An arginine in a strand near the target's C terminus is the most distinctive residue of this site, offering both a charged side chain and a backbone available for strand pairing. The target is a PaaI family thioesterase from an Alphaproteobacteria bacterium, and the sequence may represent one domain of it. The binder is a 73-residue minibinder. Nothing here has been tested at the bench; all structures and all effects on binding are computed.

Target sequence: MQTDPDIIALGYEPDLSPVDPYEVLIGPFYARPEPEGDYSYAFRVGEQHTNVNEIAHGGMLMSFADSVVANAAFAANDGMPAVTLSMNTTFLAPGRIGDLVECRPRLVRKTREIIFVDADFQARGEILLTVKSLWKVIRLRKAQAAV

Starting binder: MRRVRIDPLDLDMEIDEDELEPGDYYSVEGIKDDIDIKVFVKFDDDGNIEEIILSEKRNGRWYYRYIDVEYED

Folding the sequences together gives this model.
């Protein structure tokens, strides 16, 4: 995978060796820490993501969105995988080749049973799609590492 | 206290048997090969290990996989 120096200049770091084989195919994806301790994410729309009219497939945008909101939900669940209950996507504008698609997902609420994560995906000063997602909380008990 | 060995990770953890709840996950944190890890262990109703999950955080992103529970004959 090649890095994008414009994205690096914005403070993002790429995942050049992703564990997920699907991300190897569609990436690289970028992450940037935020001062509050959460993360922003980005990817560049390339030719491989688009149709013949140089418009990103909605499914590609959804693939990026899935990664983003899942990471926020997992972080809210202390790194334990959370179970997807729903993920509602609304498409508002097309993604175009060369777009830098960015998102800072929002932990809206965590109850004893449900994590709520919302996300707006932006490029060119426009929101391309919105996501509202619900995740099942899995309760954890701490154990001590033994010698 | 019950000591639980997770061989593929060369890791031991201790769990208070008096507070063991079937269906709940027990977690421990560590660093392996300079990567922050979390291990989650779930027990069945008989107190045997039912499921082991390894989570790793890389570049602001969590990855997880199931660690095979050793099959007893």

Initially, binder strands 2 and 3 pair with the target's C-terminal segment, including that arginine, Arg141. Strands 4 and 5 lie against target residues 78 to 81, and strand 6 reaches target Glu23, Asn71 and Phe74. Each mutant is compared with the parent, the best design up to that point.

Against the target, p.Glu21Gln makes for a binder of about the same predicted strength. Glu21, in a binder loop, rests against target Arg141, whereas the neutral glutamine only grazes it. This contact appears dispensable, and the starting design remains the parent.

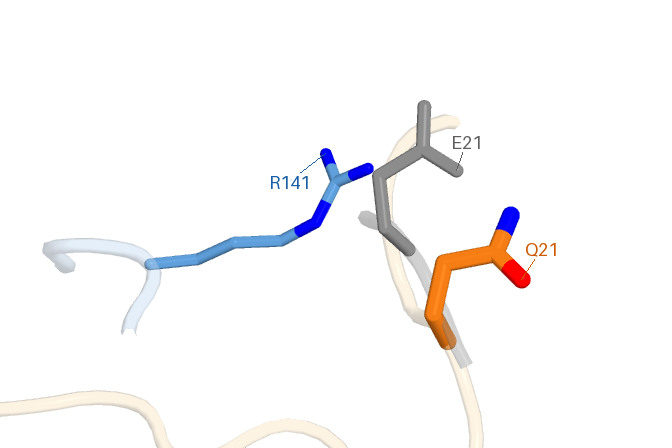
The p.Glu21Gln substitution beside target Arg141, with the old side chain gray, the new one orange and target residues blue. Each close-up shows one of several predicted models, with close polar atoms joined by dashes; the discussion ignores those that don't recur across predictions.

Predicted binding under p.Tyr64Trp is improved. Both aromatic residues lie against target Phe74 and Pro81 from binder strand 6. The partners do not change, but the larger indole may cover this nonpolar patch more fully. This mutant becomes the parent.

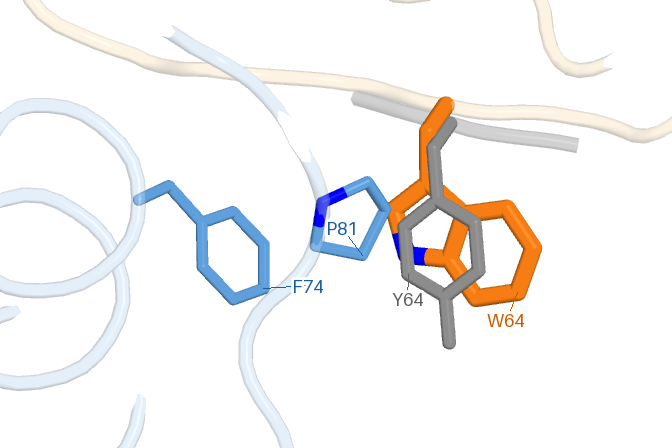
The p.Tyr64Trp substitution with target Phe74 and Pro81.

The p.Asp12Ile mutant is expected to keep roughly the affinity of the parent. Aspartate and isoleucine in strand 2 both touch target Ala146 and pair with its backbone, a hydrogen bond that needs no particular side chain. The substitution is not retained.

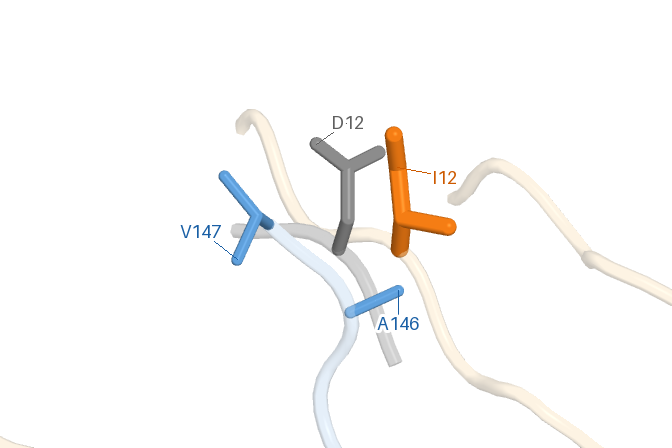
The p.Asp12Ile substitution with target Ala146 and Val147.

For p.Met13Gln, p.Glu19Val and p.Glu29Phe together, the model indicates impaired binding. In strand 2, methionine's contact with target Ala143 gives way to a glutamine hydrogen bond to the backbone of target Gln144. Binder positions 19 and 29 lose marginal contacts with target Arg141 and Lys142, respectively. Although binder Arg61 gains contact with target Tyr41, binder Asp12 and Glu14 lose their backbone pairing and Val28 leaves target Ala145. Disrupted strand pairing may explain the decline, and the parent is kept.

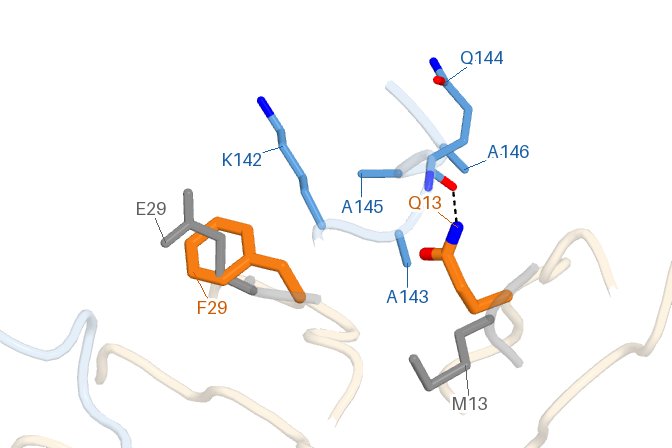
The p.Met13Gln and p.Glu29Phe substitutions with target residues Lys142 to Ala146.

When p.Lys38Val is introduced, the computed outcome is essentially no change. Lys38 in strand 4 forms a salt bridge with target Asp78 and hydrogen-bonds to its backbone, while valine scarcely reaches it. These bonds may add little once the cost of displacing water is paid. The parent stands.

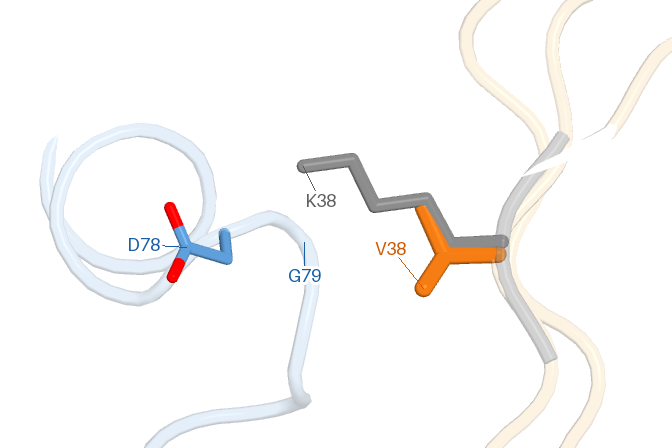
The p.Lys38Val substitution with target Asp78 and Gly79.

The mutant combining p.Lys38Leu, p.Ile53Pro and p.Arg61Phe is predicted to bind more weakly than the parent. Leu38 trades target Asp78 for Gly79. Proline, a poor fit for a strand, loses the hold of Ile53 on target Met80 and Pro81. Phe61 lies against target Asp15, Phe29, Tyr30, Ala31 and Tyr41 but lacks arginine's salt bridge to target Glu23 and its hydrogen bond to the Phe29 backbone. New contacts from binder Asp24 and Tyr25 around target Arg139 evidently do not compensate, and the set is discarded.

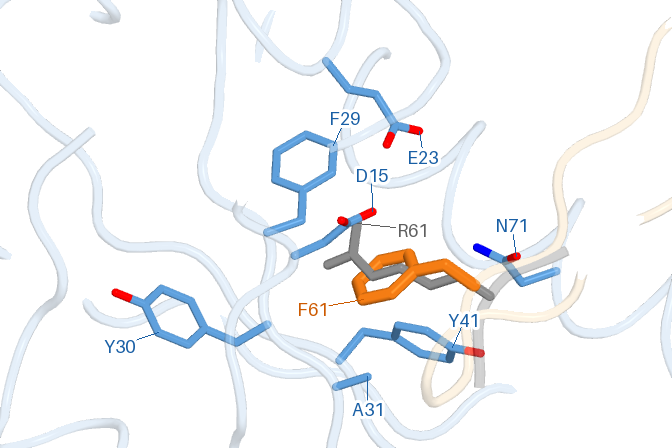
The p.Arg61Phe substitution with target Asp15, Glu23, Phe29, Tyr30, Ala31, Tyr41 and Asn71.

Together, p.Ser27Glu, p.Phe40Tyr and p.Trp64Tyr make for a worse binder in the prediction. The mutant cannot be placed reliably, so its contacts are unknown. In the parent, Ser27 pairs with the backbone of target Arg141 and Ala143, Phe40 covers target Gly79, Met80 and Leu140, and Trp64 meets target Phe74 and Pro81. A charge or hydroxyl may be awkward in these close quarters, but the effects cannot be separated. None is carried forward.

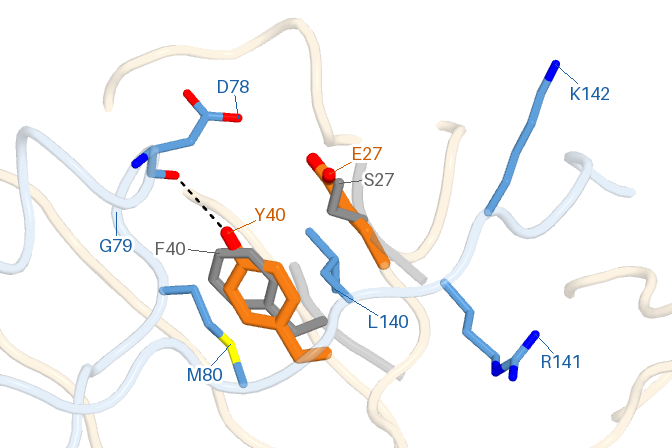
The p.Phe40Tyr and p.Ser27Glu substitutions with target Asp78, Gly79, Met80, Leu140, Arg141 and Lys142.

Modelled binding under p.Asp18Glu is preserved. Neither acidic residue makes lasting contact with the target from this loop. Binder Trp62 loses contact with target Ala75 at no evident cost, and the parent is unchanged.

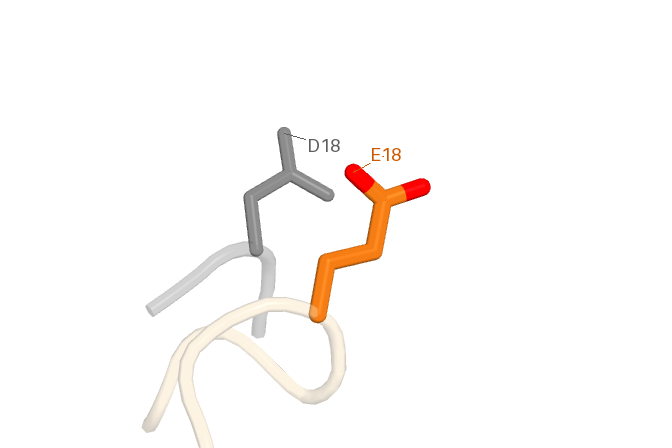
The p.Asp18Glu substitution, with no target residue near enough to be drawn.

The mutant carrying p.Asp12Glu, p.Glu21Arg and p.Lys32Ile is expected to retain about the parent's affinity. Glu12 keeps the backbone bond to target Ala146 with less contact otherwise, and position 32 stays clear of the target. Arg21 replaces this parent's salt bridge to target Arg141 with a like-charge approach, while binder Tyr25 gains a backbone bond to target Arg139. Either the effects offset each other or position 21 matters little. The parent is kept.

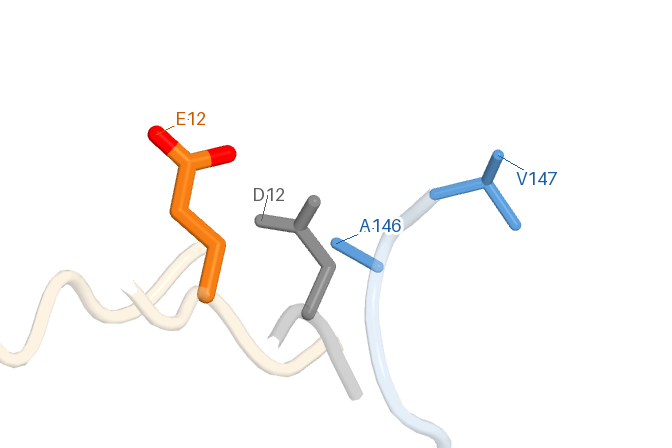
The p.Asp12Glu substitution with target Ala146 and Val147.

For p.Arg61Glu, the model reports impaired binding. In strand 6, arginine's salt bridge to target Glu23 and its bond to the backbone of target Phe29 disappear, and glutamate brings negative charge close to target Asp15 and Glu23. Binder Glu14 and Ile53 also lose contact with target Ala146 and Met80, respectively. This acidic patch appears to favor a cation, and Arg61 stays.

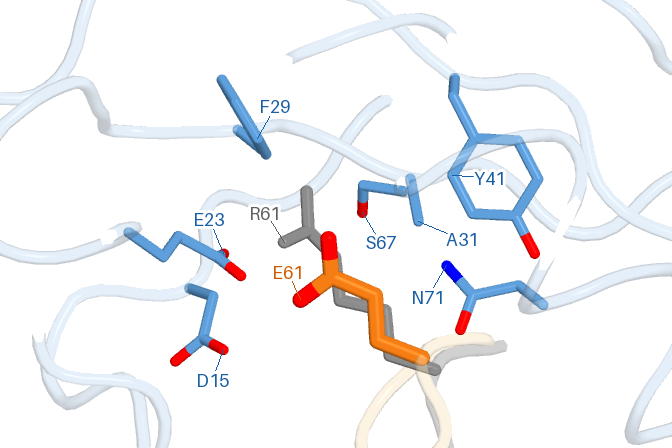
The p.Arg61Glu substitution with target Asp15, Glu23, Phe29, Ala31, Tyr41, Ser67 and Asn71.

When p.Asp18Glu, p.Asp24Glu and p.Lys38Val are combined, the computed outcome is an improvement. Glu18 remains away from the target, and Val38 again gives up the bonds to target Asp78. In the loop before strand 3, the longer Glu24 maintains the salt bridge to target Arg141, and elsewhere binder Tyr63 gains a hydrogen bond to target Glu23. The substitutions at 18 and 38 are each neutral alone, which points to Glu24 or to a joint effect. All three enter the new parent.

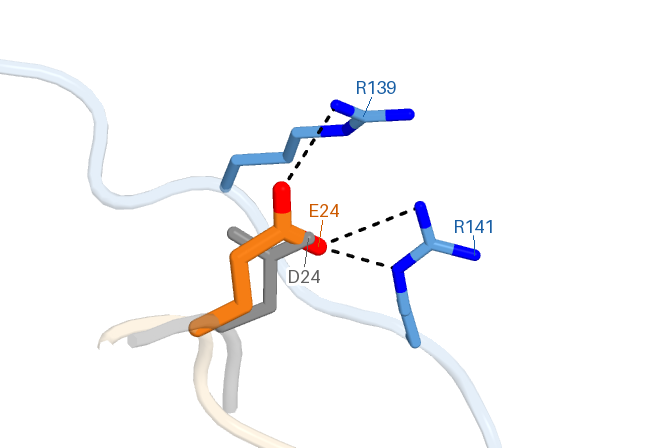
The p.Asp24Glu substitution with target Arg139 and Arg141.

The mutant with p.Tyr25Asn, p.Ser27Phe and p.Lys57Arg is predicted to show weaker binding than the parent. Strand 3 keeps its backbone pairing, and Phe27 adds contact with target residues 140 to 142. However, Asn25 reaches target Ile138 without tyrosine's contact with Met80, and Arg57 only brushes target Tyr39, against which lysine rests. Lost nonpolar cover or crowding at position 27 could be responsible. The parent stands.

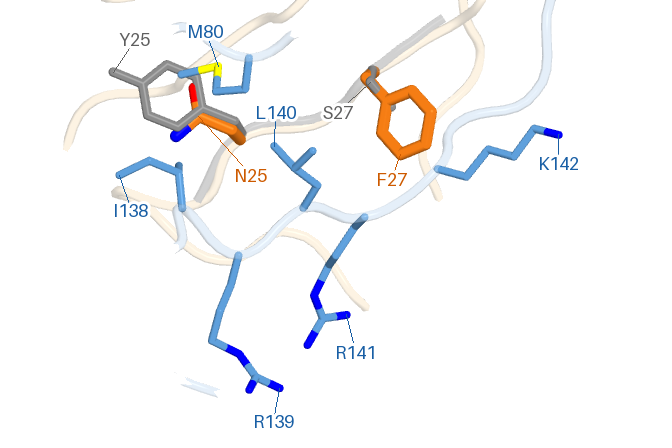
The p.Ser27Phe and p.Tyr25Asn substitutions with target Met80 and residues Ile138 to Lys142.

Against the target, p.Glu19Arg, p.Phe40Lys and p.Arg58His make for a far worse predicted binder, with no dependable placement. In the parent, Glu19 skims target Arg141, Arg58 touches target Val19, and Phe40 covers target Gly79, Met80 and Leu140. Lysine on that largely nonpolar surface is a plausible cause, though it is not tested alone. The set is dropped.

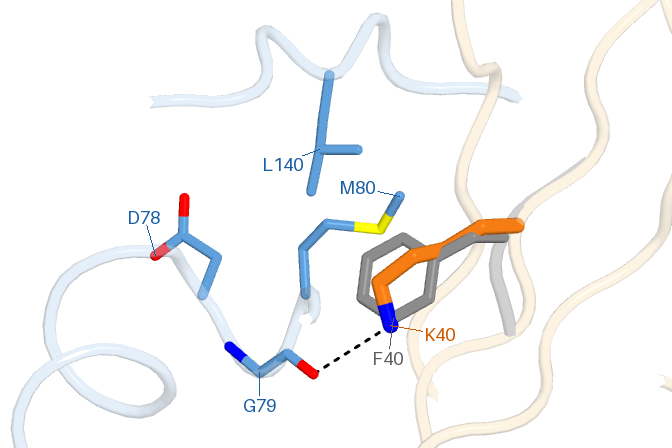
The p.Phe40Lys substitution with target Asp78, Gly79, Met80 and Leu140.

Computed binding under p.Ser55Ala, p.Arg61Glu and p.Tyr63Ile is severely impaired, and the binding mode is uncertain. The new side chains cannot reproduce the hydrogen bond from Ser55 to the backbone of target Gly79, the salt bridge from Arg61 to target Glu23, or the bonds from Tyr63 to target Asp15 and Glu23. The charge reversal, already unfavorable alone, probably contributes. The parent is kept.

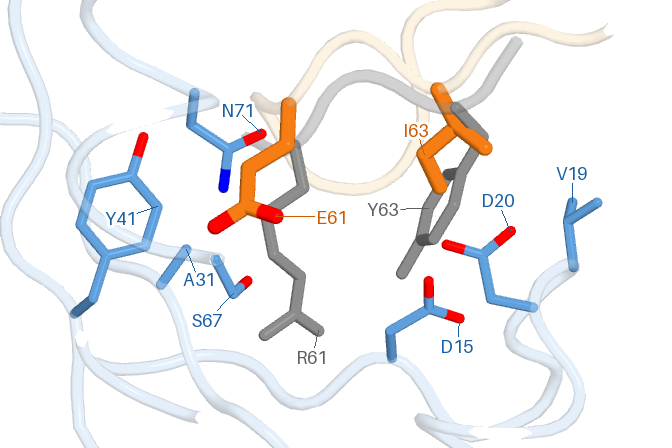
The p.Arg61Glu and p.Tyr63Ile substitutions, laid onto the parent's pose, with target Asp15, Val19, Asp20, Ala31, Tyr41, Ser67 and Asn71.

The mutant combining p.Asp12Ile, p.Glu21Gly and p.Tyr71Asp is expected to gain affinity. Ile12 preserves the contacts with target Ala146, and binder position 71 stays off the interface. Gly21 gives up the salt bridge to target Arg141, but binder Asp16 forms one instead and the backbone of binder Glu19 hydrogen-bonds to the same arginine. Binder Leu11 also reaches target Ala145. Glycine may let the loop settle differently, although no mutant isolates it. This design becomes the parent.

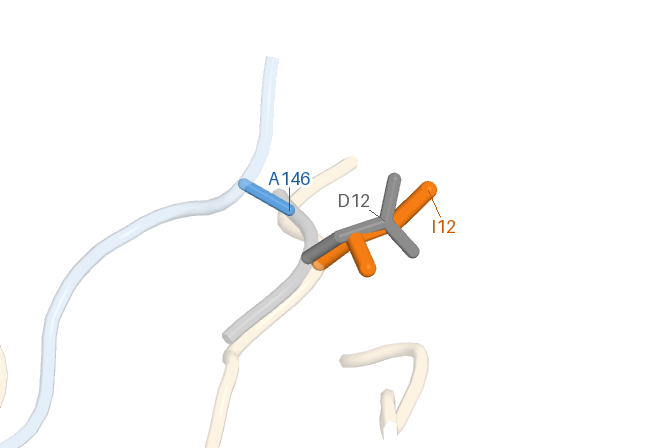
The p.Asp12Ile substitution with target Ala146.

For p.Lys57Glu, p.Tyr63Leu and p.Trp64Tyr, the model gives essentially unaltered binding. Glu57 loosens the contact with target Tyr39, and Leu63 loses tyrosine's interactions with target Asp15, Val19, Asp20 and Glu23. Tyr64 still meets target Phe74 and Pro81, while binder Leu11 and Arg61 leave target Ala145 and Phe29, respectively. The contacts do not explain this tolerance, and tryptophan's earlier advantage may depend on context. The parent stands.

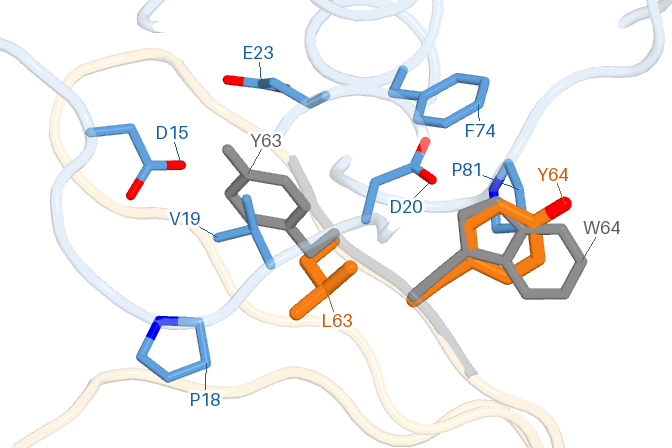
The p.Tyr63Leu and p.Trp64Tyr substitutions with target Asp15, Pro18, Val19, Asp20, Glu23, Phe74 and Pro81.

When p.Asp16Tyr, p.Glu18Tyr and p.Leu20Met are introduced, the predicted outcome is a steep decline. The loop loses its hold on target Arg141: the Asp16 salt bridge, the faint Glu18 contact and the Leu20 packing all vanish. Binder Arg3, Leu11 and Glu24 also lose contact with target Ala146, Ala145 and Arg139, respectively. Removing acidic residues around the arginine is a likely factor, and the set is discarded.

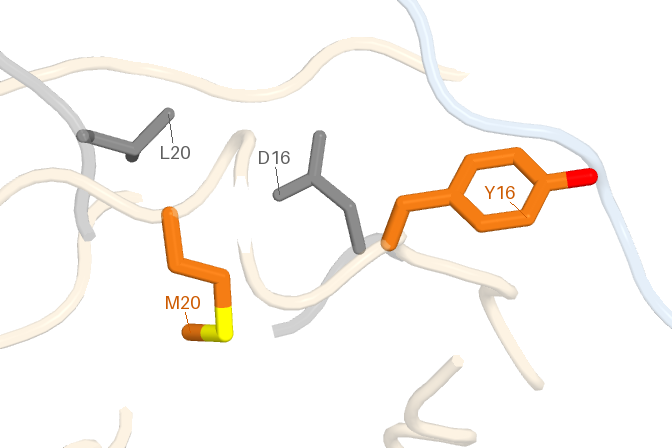
The p.Leu20Met and p.Asp16Tyr substitutions, with the parent laid onto the new pose and no target residue near enough to be drawn.

The best design overall carries p.Asp12Ile, p.Asp18Glu, p.Glu21Gly, p.Asp24Glu, p.Lys38Val, p.Tyr64Trp and p.Tyr71Asp. It is predicted to bind far better than the starting design, with a confidently modelled interface.

Final binder: MRRVRIDPLDLIMEIDEEELGPGEYYSVEGIKDDIDIVVFVKFDDDGNIEEIILSEKRNGRWYWRYIDVEDED

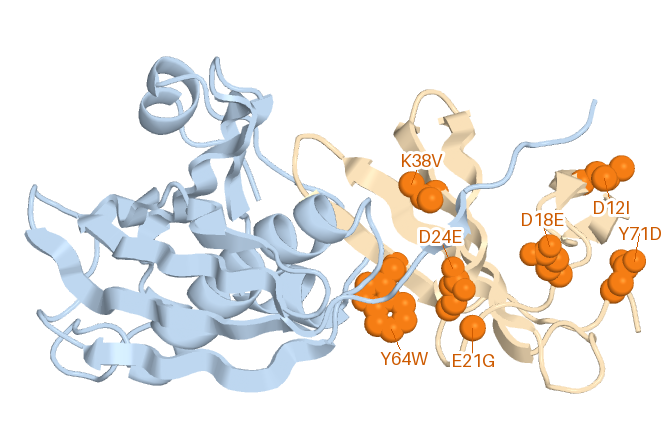
The final complex, with the target pale blue, the binder pale orange and side chains that differ from the start as orange spheres.

The predictions favor a binder that pairs its backbone with the target's C-terminal segment through positions 12, 14, 25 and 27, and that surrounds target Arg141 with acidic residues at 16 and 24 and leucine at 20. They favor nonpolar cover of target Met80 by Tyr25, Phe40 and Ile53, and an aromatic pair at 62 and 64 against target Phe74, with tryptophan at 64 helpful in at least one background. Binder position 61 is best kept as arginine, facing target Glu23. Positions 12, 21 and 38 tolerate varied side chains, and the hydrogen bonds of Tyr63 appear dispensable.

The clearest thing to avoid is an acid at position 61. Evidence from combined substitutions also argues against added polarity at 40, proline at 53, shrinking Tyr25, enlarging Ser27, disturbing the strand 2 pairing, and stripping acidic residues from the loop beside target Arg141.